Side-chain replacements in a minibinder against an ASCH domain protein

The target is an ASCH domain-containing protein from Bacillota, and the sequence used may be just one domain of it: MNAQQMWNQFAAQNQITVTEYQSWAFGAFADELAELVLKGMKTGTSSAYPLYEAENEALPKAGDYSVILDSKDEAVCIIQTINVSIVPFREVKEEHAAKEGEGDGSLEYWRKVHVEFFKKCLSEEGKQFDEDMPVVCEEFKLVYVP

The starting design is a helical minibinder of 86 residues: MSEEELRRIPPDEEGFRRIVRRVEELYQRAKTAPLEEAQEMALEVMRLMRRLRQFEDEDNREAFREAKEIQRGFRYLFGGAVIDRR

This is the structural model for those sequences.
Amino acid sequence: MNAQQMWNQFAAQNQITVTEYQSWAFGAFADELAELVLKGMKTGTSSAYPLYEAENEALPKAGDYSVILDSKDEAVCIIQTINVSIVPFREVKEEHAAKEGEGDGSLEYWRKVHVEFFKKCLSEEGKQFDEDMPVVCEEFKLVYVP
Amino acid sequence: MSEEELRRIPPDEEGFRRIVRRVEELYQRAKTAPLEEAQEMALEVMRLMRRLRQFEDEDNREAFREAKEIQRGFRYLFGGAVIDRR
Repeated sequence: MNAQQMWNQFAAQNQITVTEYQSWAFGAFADELAELVLKGMKTGTSSAYPLYEAENEALPKAGDYSVILDSKDEAVCIIQTINVSIVPFREVKEEHAAKEGEGDGSLEYWRKVHVEFFKKCLSEEGKQFDEDMPVVCEEFKLVYVP
Repeated sequence: MSEEELRRIPPDEEGFRRIVRRVEELYQRAKTAPLEEAQEMALEVMRLMRRLRQFEDEDNREAFREAKEIQRGFRYLFGGAVIDRR
């Protein structure tokens, strides 16, 4: 089913009056990461704060709904953002890294993979990464599985 | 596309659609690509979106919103989860 069909089912069954939601697939490993969300192993994600400013985008906020898509653009589940924290990269905690559910769930793994990508993204905007770069740390919960 | 190639795309409706098509193409390819390739596609999407913002108006708001949703997925990249698929 597509995102709108799943949203309509969710909204009708749960008497949701909010009409705004986002739909998206993870940018890499879309099927694998969606499965981690379904299993409850992935309840968090991260993004680079400077990119929101560069792109003139609103920060995520608690209460936001997202329909997660697979590699075929079919809806998998719906999540709701429950917490948003902005912290320096050096201060991201092991608890958050575990919520991302990727690799072995360790902070060391999380730091390794995020440093490389954050550096590339900031460089694309003419910015330099350092350990003080603000990270947008999101926590979310699974609210619908068909 | 490079920044120089993007500057050559006319700031009109056809140019807008060409950029959106490229964003959509990268989106479809990246979802099953190896991590390093998906990261390079994400960086290209960043360049495409910078150019696309120069065309934004009321008539193309829906298509622009869809492209932004694609970019959001790339923003949440991941650790190339060494998700063992064996």

The site combines nonpolar surface with many acidic side chains. It includes the target's Trp24, the loop from Ala25 to Phe29, and a helix bearing Phe117 and Cys121, with negative charge from Glu55, Glu57, Asp73, Glu124 and Glu125. The binder's helix 2 meets target Asp73, helix 3 lies along the Phe117 helix, and helix 4 runs from target Glu57 past Trp24 to the loop.

All structures and outcomes here come from computed models of the complex, not from measurement. Each design is made from, and compared with, the best so far, called the incumbent.

1. F74N+A81I+R85K changes the binder's helix 4 and tail. Phe74 rests on target Gly27, Ala81 grazes target Gly103 and Tyr109, and Arg85 has no consistent partner. The combination is predicted to be harmless but no better, so the incumbent stays. Ile81 reaches target Leu33, while Asn74 and Lys85 hold no contact; a gain and a loss may cancel.

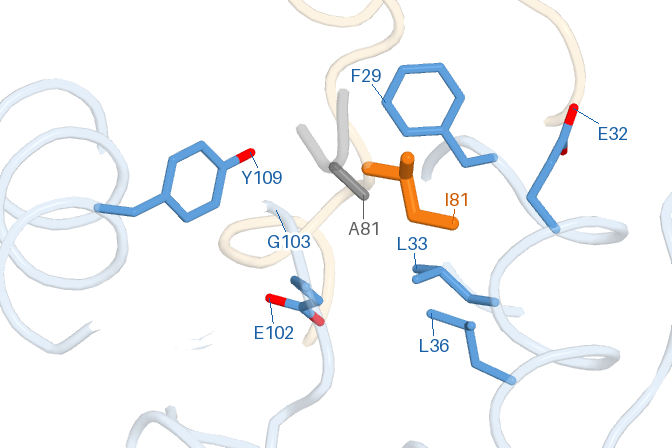
A81I, with the old side chain gray, the new one orange, and target residues including Leu33, Gly103 and Tyr109 blue. The close-ups each come from a single predicted structure, whose polar contacts are dashed; the text goes by what most predictions agree on, which may be fewer bonds.

2. In M46R+Q71Y+L77I+V82I, Met46 of helix 3 starts against target Cys121, Glu124 and Glu125. On helix 4, Gln71 hydrogen-bonds to target Glu55, Leu77 contacts target Gly27, Ala28 and Phe117, and Val82 skims target Tyr109. The design is a poorer predicted binder. Arg46 pairs with target Glu55 and Glu125, Tyr71 keeps the hydrogen bond, and Ile82 finds target Leu33 and Leu36. Ile77 loses target Ala28, one possible cost among four inseparable changes.

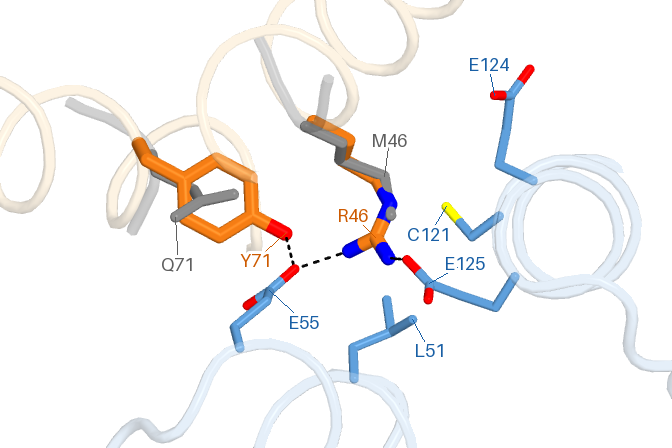
M46R and Q71Y with target Leu51, Glu55, Cys121, Glu124 and Glu125.

3. G80S adds a small polar side chain to helix 4, where the glycine only brushes target Phe29 and Tyr109. It comes out level in the prediction and is not kept. Ser80 lies against target Glu102, apparently to little effect.

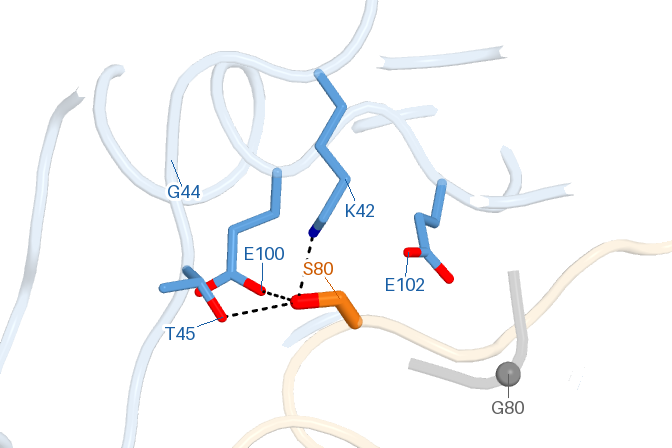
G80S near target Thr45, Glu100 and Glu102, with the old binder laid onto the new pose.

4. R47L+R50K+K68R+R85K alters four basic binder residues. On helix 3, Arg47 forms a salt bridge with target Glu124, and Arg50 with both Glu124 and Glu125; Lys68 pairs with target Glu57, and Arg85 is free. The design scores far below the incumbent. Arg68 keeps its pairing and Lys85 meets target Phe29, but Leu47 and Lys50 touch Glu124 without any salt bridge. Losing those charge pairs is the likeliest cause.

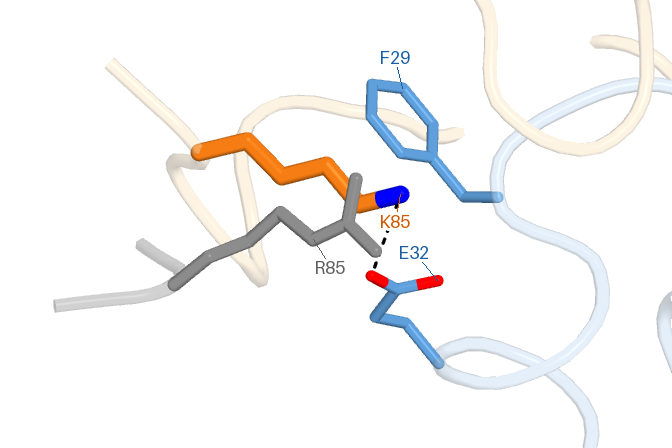
R85K beside target Phe29 and Glu32.

5. R75H replaces the helix 4 arginine that lies against target Ser47 and Tyr52 and pairs with Glu55. It is expected to reduce affinity greatly. The binder adopts a different pose, with His75 only just reaching target Glu57. Histidine is shorter and mostly neutral, so arginine's reach and charge probably help to position the binder.

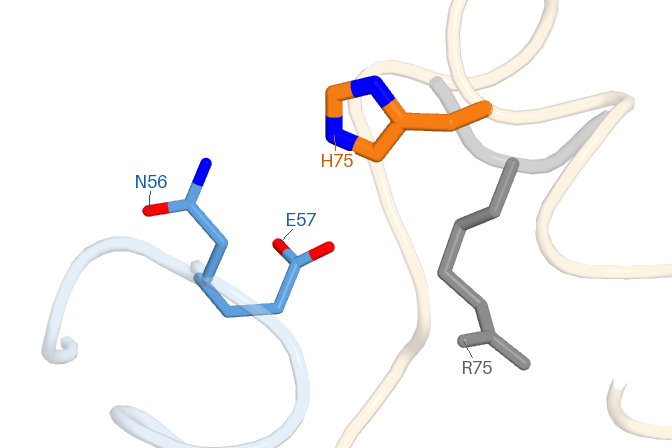
R75H near target Asn56 and Glu57, with the old binder superposed on the new pose.

6. F78A removes a helix 4 ring that makes only glancing contact with target Leu33 and Glu102. The replacement is predicted to be helpful, and this design becomes the incumbent. Ala78 sits against target His114 and Phe117, suggesting that a methyl group fits where the ring cannot settle.

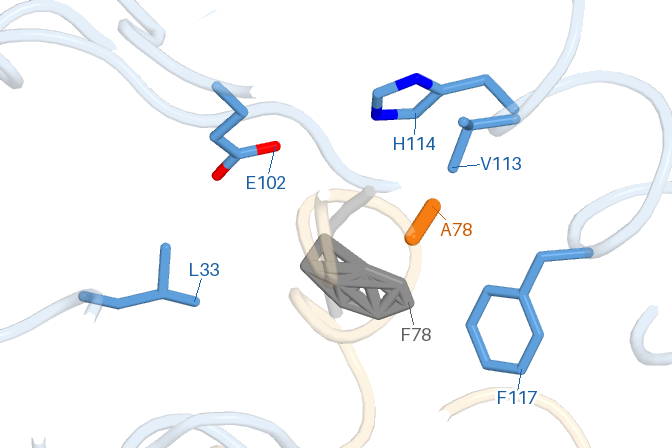
F78A among target Leu33, Glu102, Val113, His114 and Phe117.

7. P34S+M46Q+G80S+V82A changes a binder loop proline with no partner, the methionine lying on target Cys121, Glu124 and Glu125, and two helix 4 residues that skim target Tyr109. The design comes out ahead in the prediction, and all four replacements are carried forward. Gln46 hydrogen-bonds to target Glu125 and the Cys121 backbone, Ser80 to the target Ala28 backbone, and the Ala82 backbone to target Tyr109; Ser34 stays free. The new bonds plausibly help, though no replacement can be credited alone.

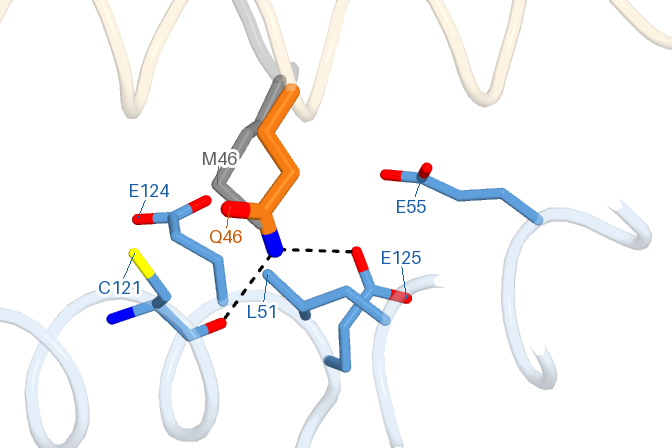
M46Q with target residues including Cys121, Glu124 and Glu125.

8. Q46R+A78F+A82V enlarges three binder residues: Gln46, bonded to target Cys121 and Glu125; Ala78, against target His114 and Phe117; and Ala82, against target Glu102 and Tyr109. This is a much poorer predicted binder. Arg46 bridges to target Glu55 and Glu125, but Phe78 loses His114 and Val82 shifts to target Phe29. Bulk on helix 4 may outweigh the added salt bridges.

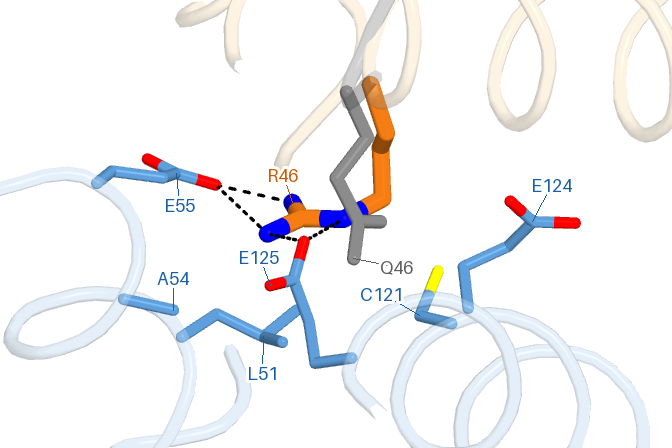
Q46R with target Leu51, Glu55, Cys121 and Glu125.

9. R29E reverses a charge on the binder's helix 2, at a position without a stable target contact. The prediction is essentially unchanged, and the incumbent stands. Glu29 has no partner either, which probably explains the indifference.

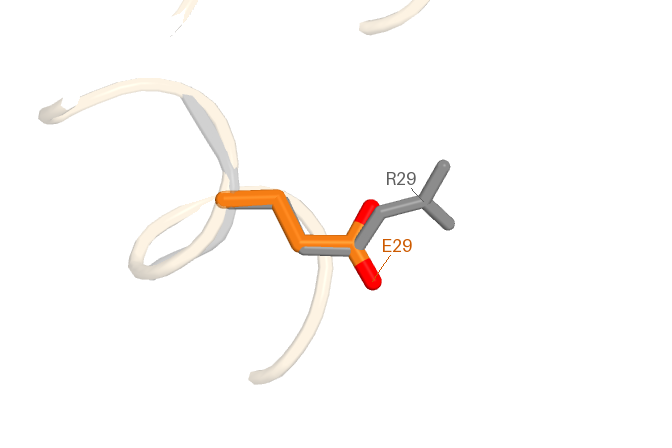
R29E, with no target residue near enough to draw.

10. Q39F replaces a helix 3 glutamine that touches target Phe117 and hydrogen-bonds to Lys120. It is expected to enhance affinity and joins the incumbent. Phe39 lies against target Glu116 and Phe117, while binder Glu40 gains a salt bridge to Lys120. An aromatic ring likely covers this surface better than an amide does.

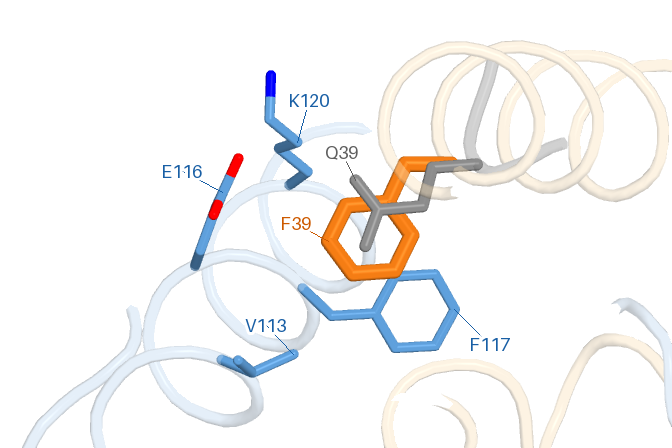
Q39F against target Val113, Glu116, Phe117 and Lys120.

11. F74M exchanges the helix 4 ring resting on target Gly27 for a flexible chain. The design scores below the incumbent. Met74 leaves Gly27 and scarcely reaches target Phe117. Glycine exposes backbone that a flat ring may cover well, although design 1 loses this ring without net cost alongside other replacements.

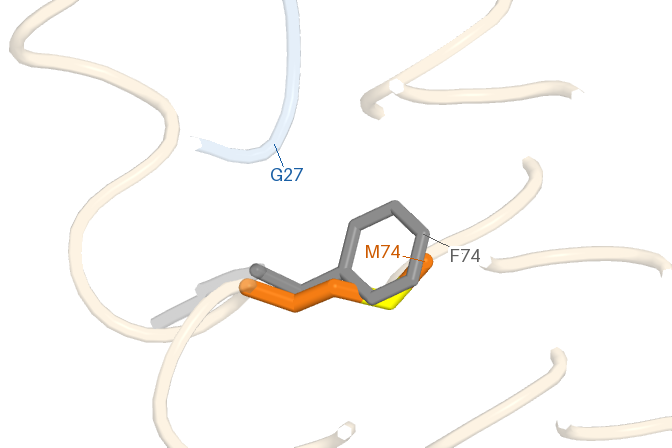
F74M beside target Gly27.

12. F39Q+Q71L+A82V+R85L changes four contacting binder residues. Phe39 covers target Glu116 and Phe117, and Gln71 bonds to target Glu55. In the current incumbent, the Ala82 backbone bonds to target Glu102, and Arg85 pairs with that acid while resting on target Tyr109. The set is predicted to be very harmful. Gln39 retains only Phe117, Leu71 touches Glu55 without bonding, and Val82 and Leu85 disengage. The cost is probably shared.

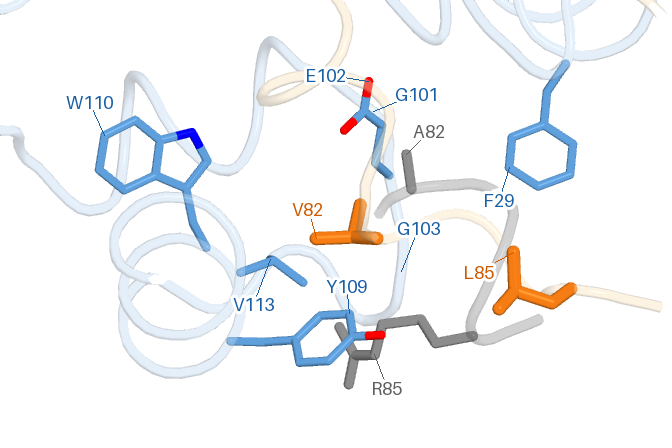
A82V and R85L near target Gly101, Glu102 and Tyr109.

13. R85E reverses the charge of the tail arginine that meets target Glu102 and Tyr109. It comes out behind in the prediction. Glu85 still touches Tyr109, but the salt bridge is gone, suggesting that positive charge now matters here.

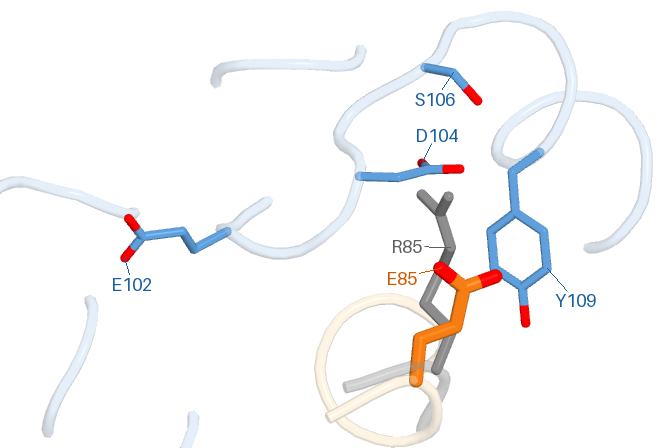
R85E with target Glu102, Asp104, Ser106 and Tyr109.

14. F39S puts a small polar residue in place of the helix 3 ring on target Glu116 and Phe117. The replacement is expected to reduce affinity. Ser39 hardly reaches target Phe117 and Lys120, and binder Glu40 loses its salt bridge. Together with design 10, this argues for a large nonpolar face here.

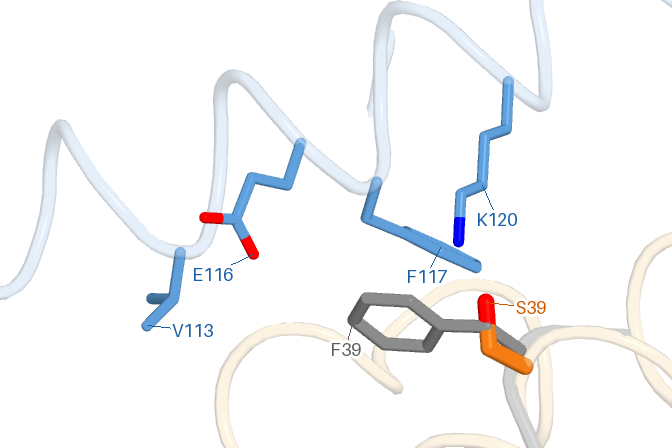
F39S with target Val113, Glu116, Phe117 and Lys120.

15. P11L replaces a binder loop proline that has no lasting contact with the target. The design scores about level with the incumbent and is not adopted. Leu11 also finds no partner, so the interface probably feels little change.

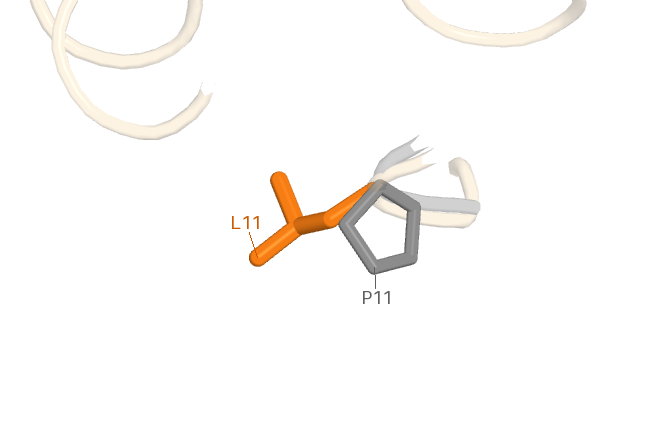
P11L, with no target residue within drawing distance.

16. K68L+E69H+R85I replaces three charged binder residues. On helix 4, Lys68 pairs with target Glu57 and Glu69 bonds to the target Ser23 backbone; Arg85 pairs with target Glu102. The combination is predicted to be harmful. Leu68 still touches Glu57 and Ile85 touches target Tyr109, while His69 only grazes target Ser23 and Trp24. Nonpolar contact seems a poor substitute for the lost polar bonds.

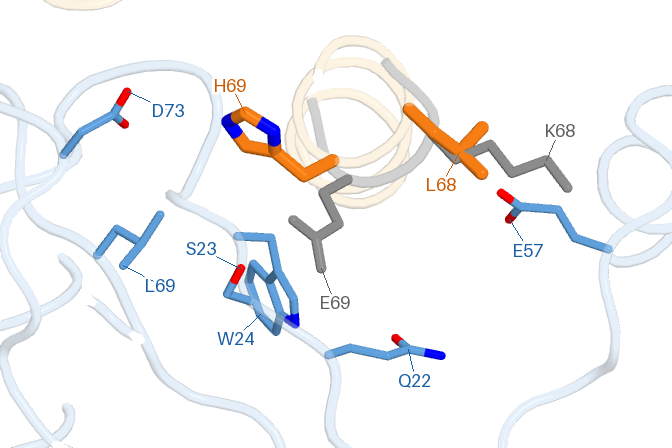
E69H and K68L near target Gln22, Ser23, Trp24 and Glu57.

17. R86Y changes the binder's last residue, which has no regular partner on the target. The result is a poorer predicted binder. Tyr86 is equally unengaged, and although binder Glu69 loses its bond to target Ser23, the contacts offer no clear explanation.

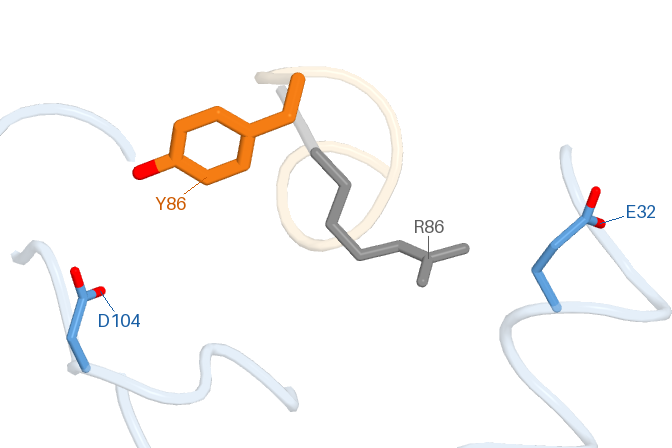
R86Y with target Glu32 and Asp104.

18. E24R+E58P+R85K replaces two binder glutamates without target partners, in helix 2 and a loop, plus the arginine on target Glu102 and Tyr109. The design scores above the incumbent and takes its place. Lys85 keeps both contacts, while Arg24 and Pro58 make none. The contacts do not explain the gain, though a more positive binder may suit this acidic site, and proline may stiffen the loop.

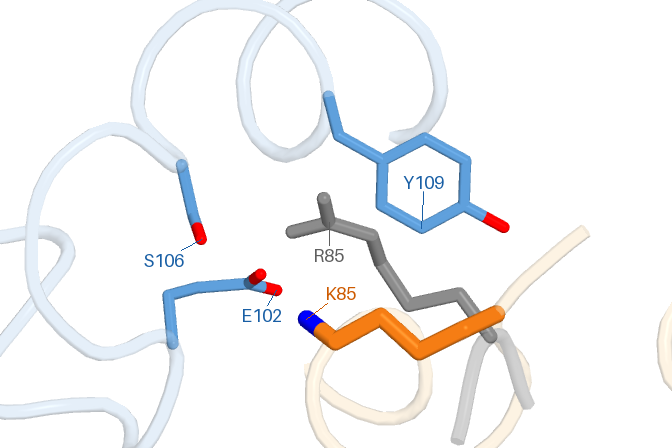
R85K with target Glu102, Ser106 and Tyr109.

19. Y27N+A38M+R75M+K85Y spans the binder's interface. Tyr27 contacts target Ala25 and bonds to Asp73, Ala38 brushes target Ala28, and Arg75 and Lys85 pair with target Glu55 and Glu102, respectively. The design comes out far behind in the prediction. Met38 meets Ala28, Met75 lies on target Leu51 and Tyr52, and Tyr85 on target Tyr109, but both salt bridges vanish and Asn27 hardly reaches Asp73. Given design 5, losing Arg75 is a likely contributor.

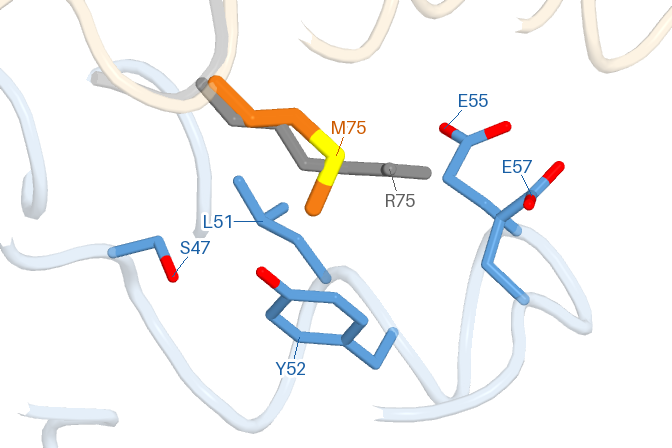
R75M among target Ser47, Leu51, Tyr52, Glu55 and Glu57.

The best overall is design 18, a far better predicted binder than the start, with a confidently modelled interface. It carries E24R+P34S+Q39F+M46Q+E58P+F78A+G80S+V82A+R85K.

Its sequence is: MSEEELRRIPPDEEGFRRIVRRVRELYQRAKTASLEEAFEMALEVQRLMRRLRQFEDPDNREAFREAKEIQRGFRYLAGSAAIDKR

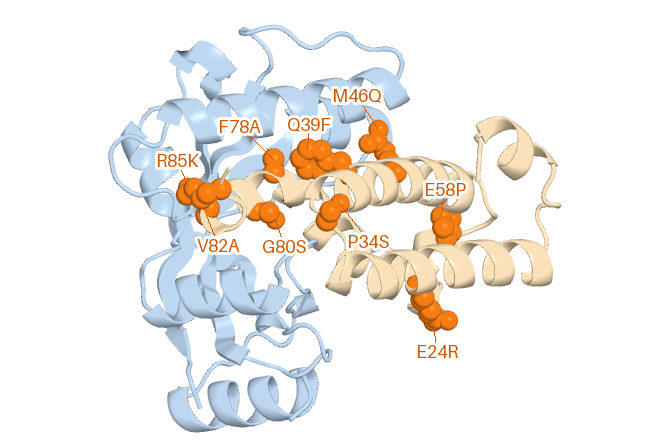
The whole final complex, with the target pale blue, the binder pale orange, and side chains that differ from the start as orange spheres.

For this target, the predictions favor basic binder side chains facing the acids. The clearest case is Arg75, paired with target Glu55. Arg47 and Arg50 serve target Glu124 and Glu125, and Lys68 serves target Glu57, though these three are tested only in combinations. Once the tail engages target Glu102, binder position 85 suits lysine or arginine.

Around target Phe117, the models favor matching size to space: a phenylalanine at binder position 39, but an alanine at 78. They also prefer Phe74 to methionine over target Gly27, and favor the hydrogen-bonding Gln46, Ser80 and Ala82 as a group. Binder Tyr76, which lies against target Trp24 and bonds to Glu138, looks central but is never varied.

The changes to avoid, on these predictions, are trading salt bridges for nonpolar contact, placing an acid at binder position 85, shrinking position 39, and restoring bulk at 78 and 82. Binder positions 11 and 29 tolerate the replacements tried, but position 86 shows that a residue without steady contacts can still affect predicted binding.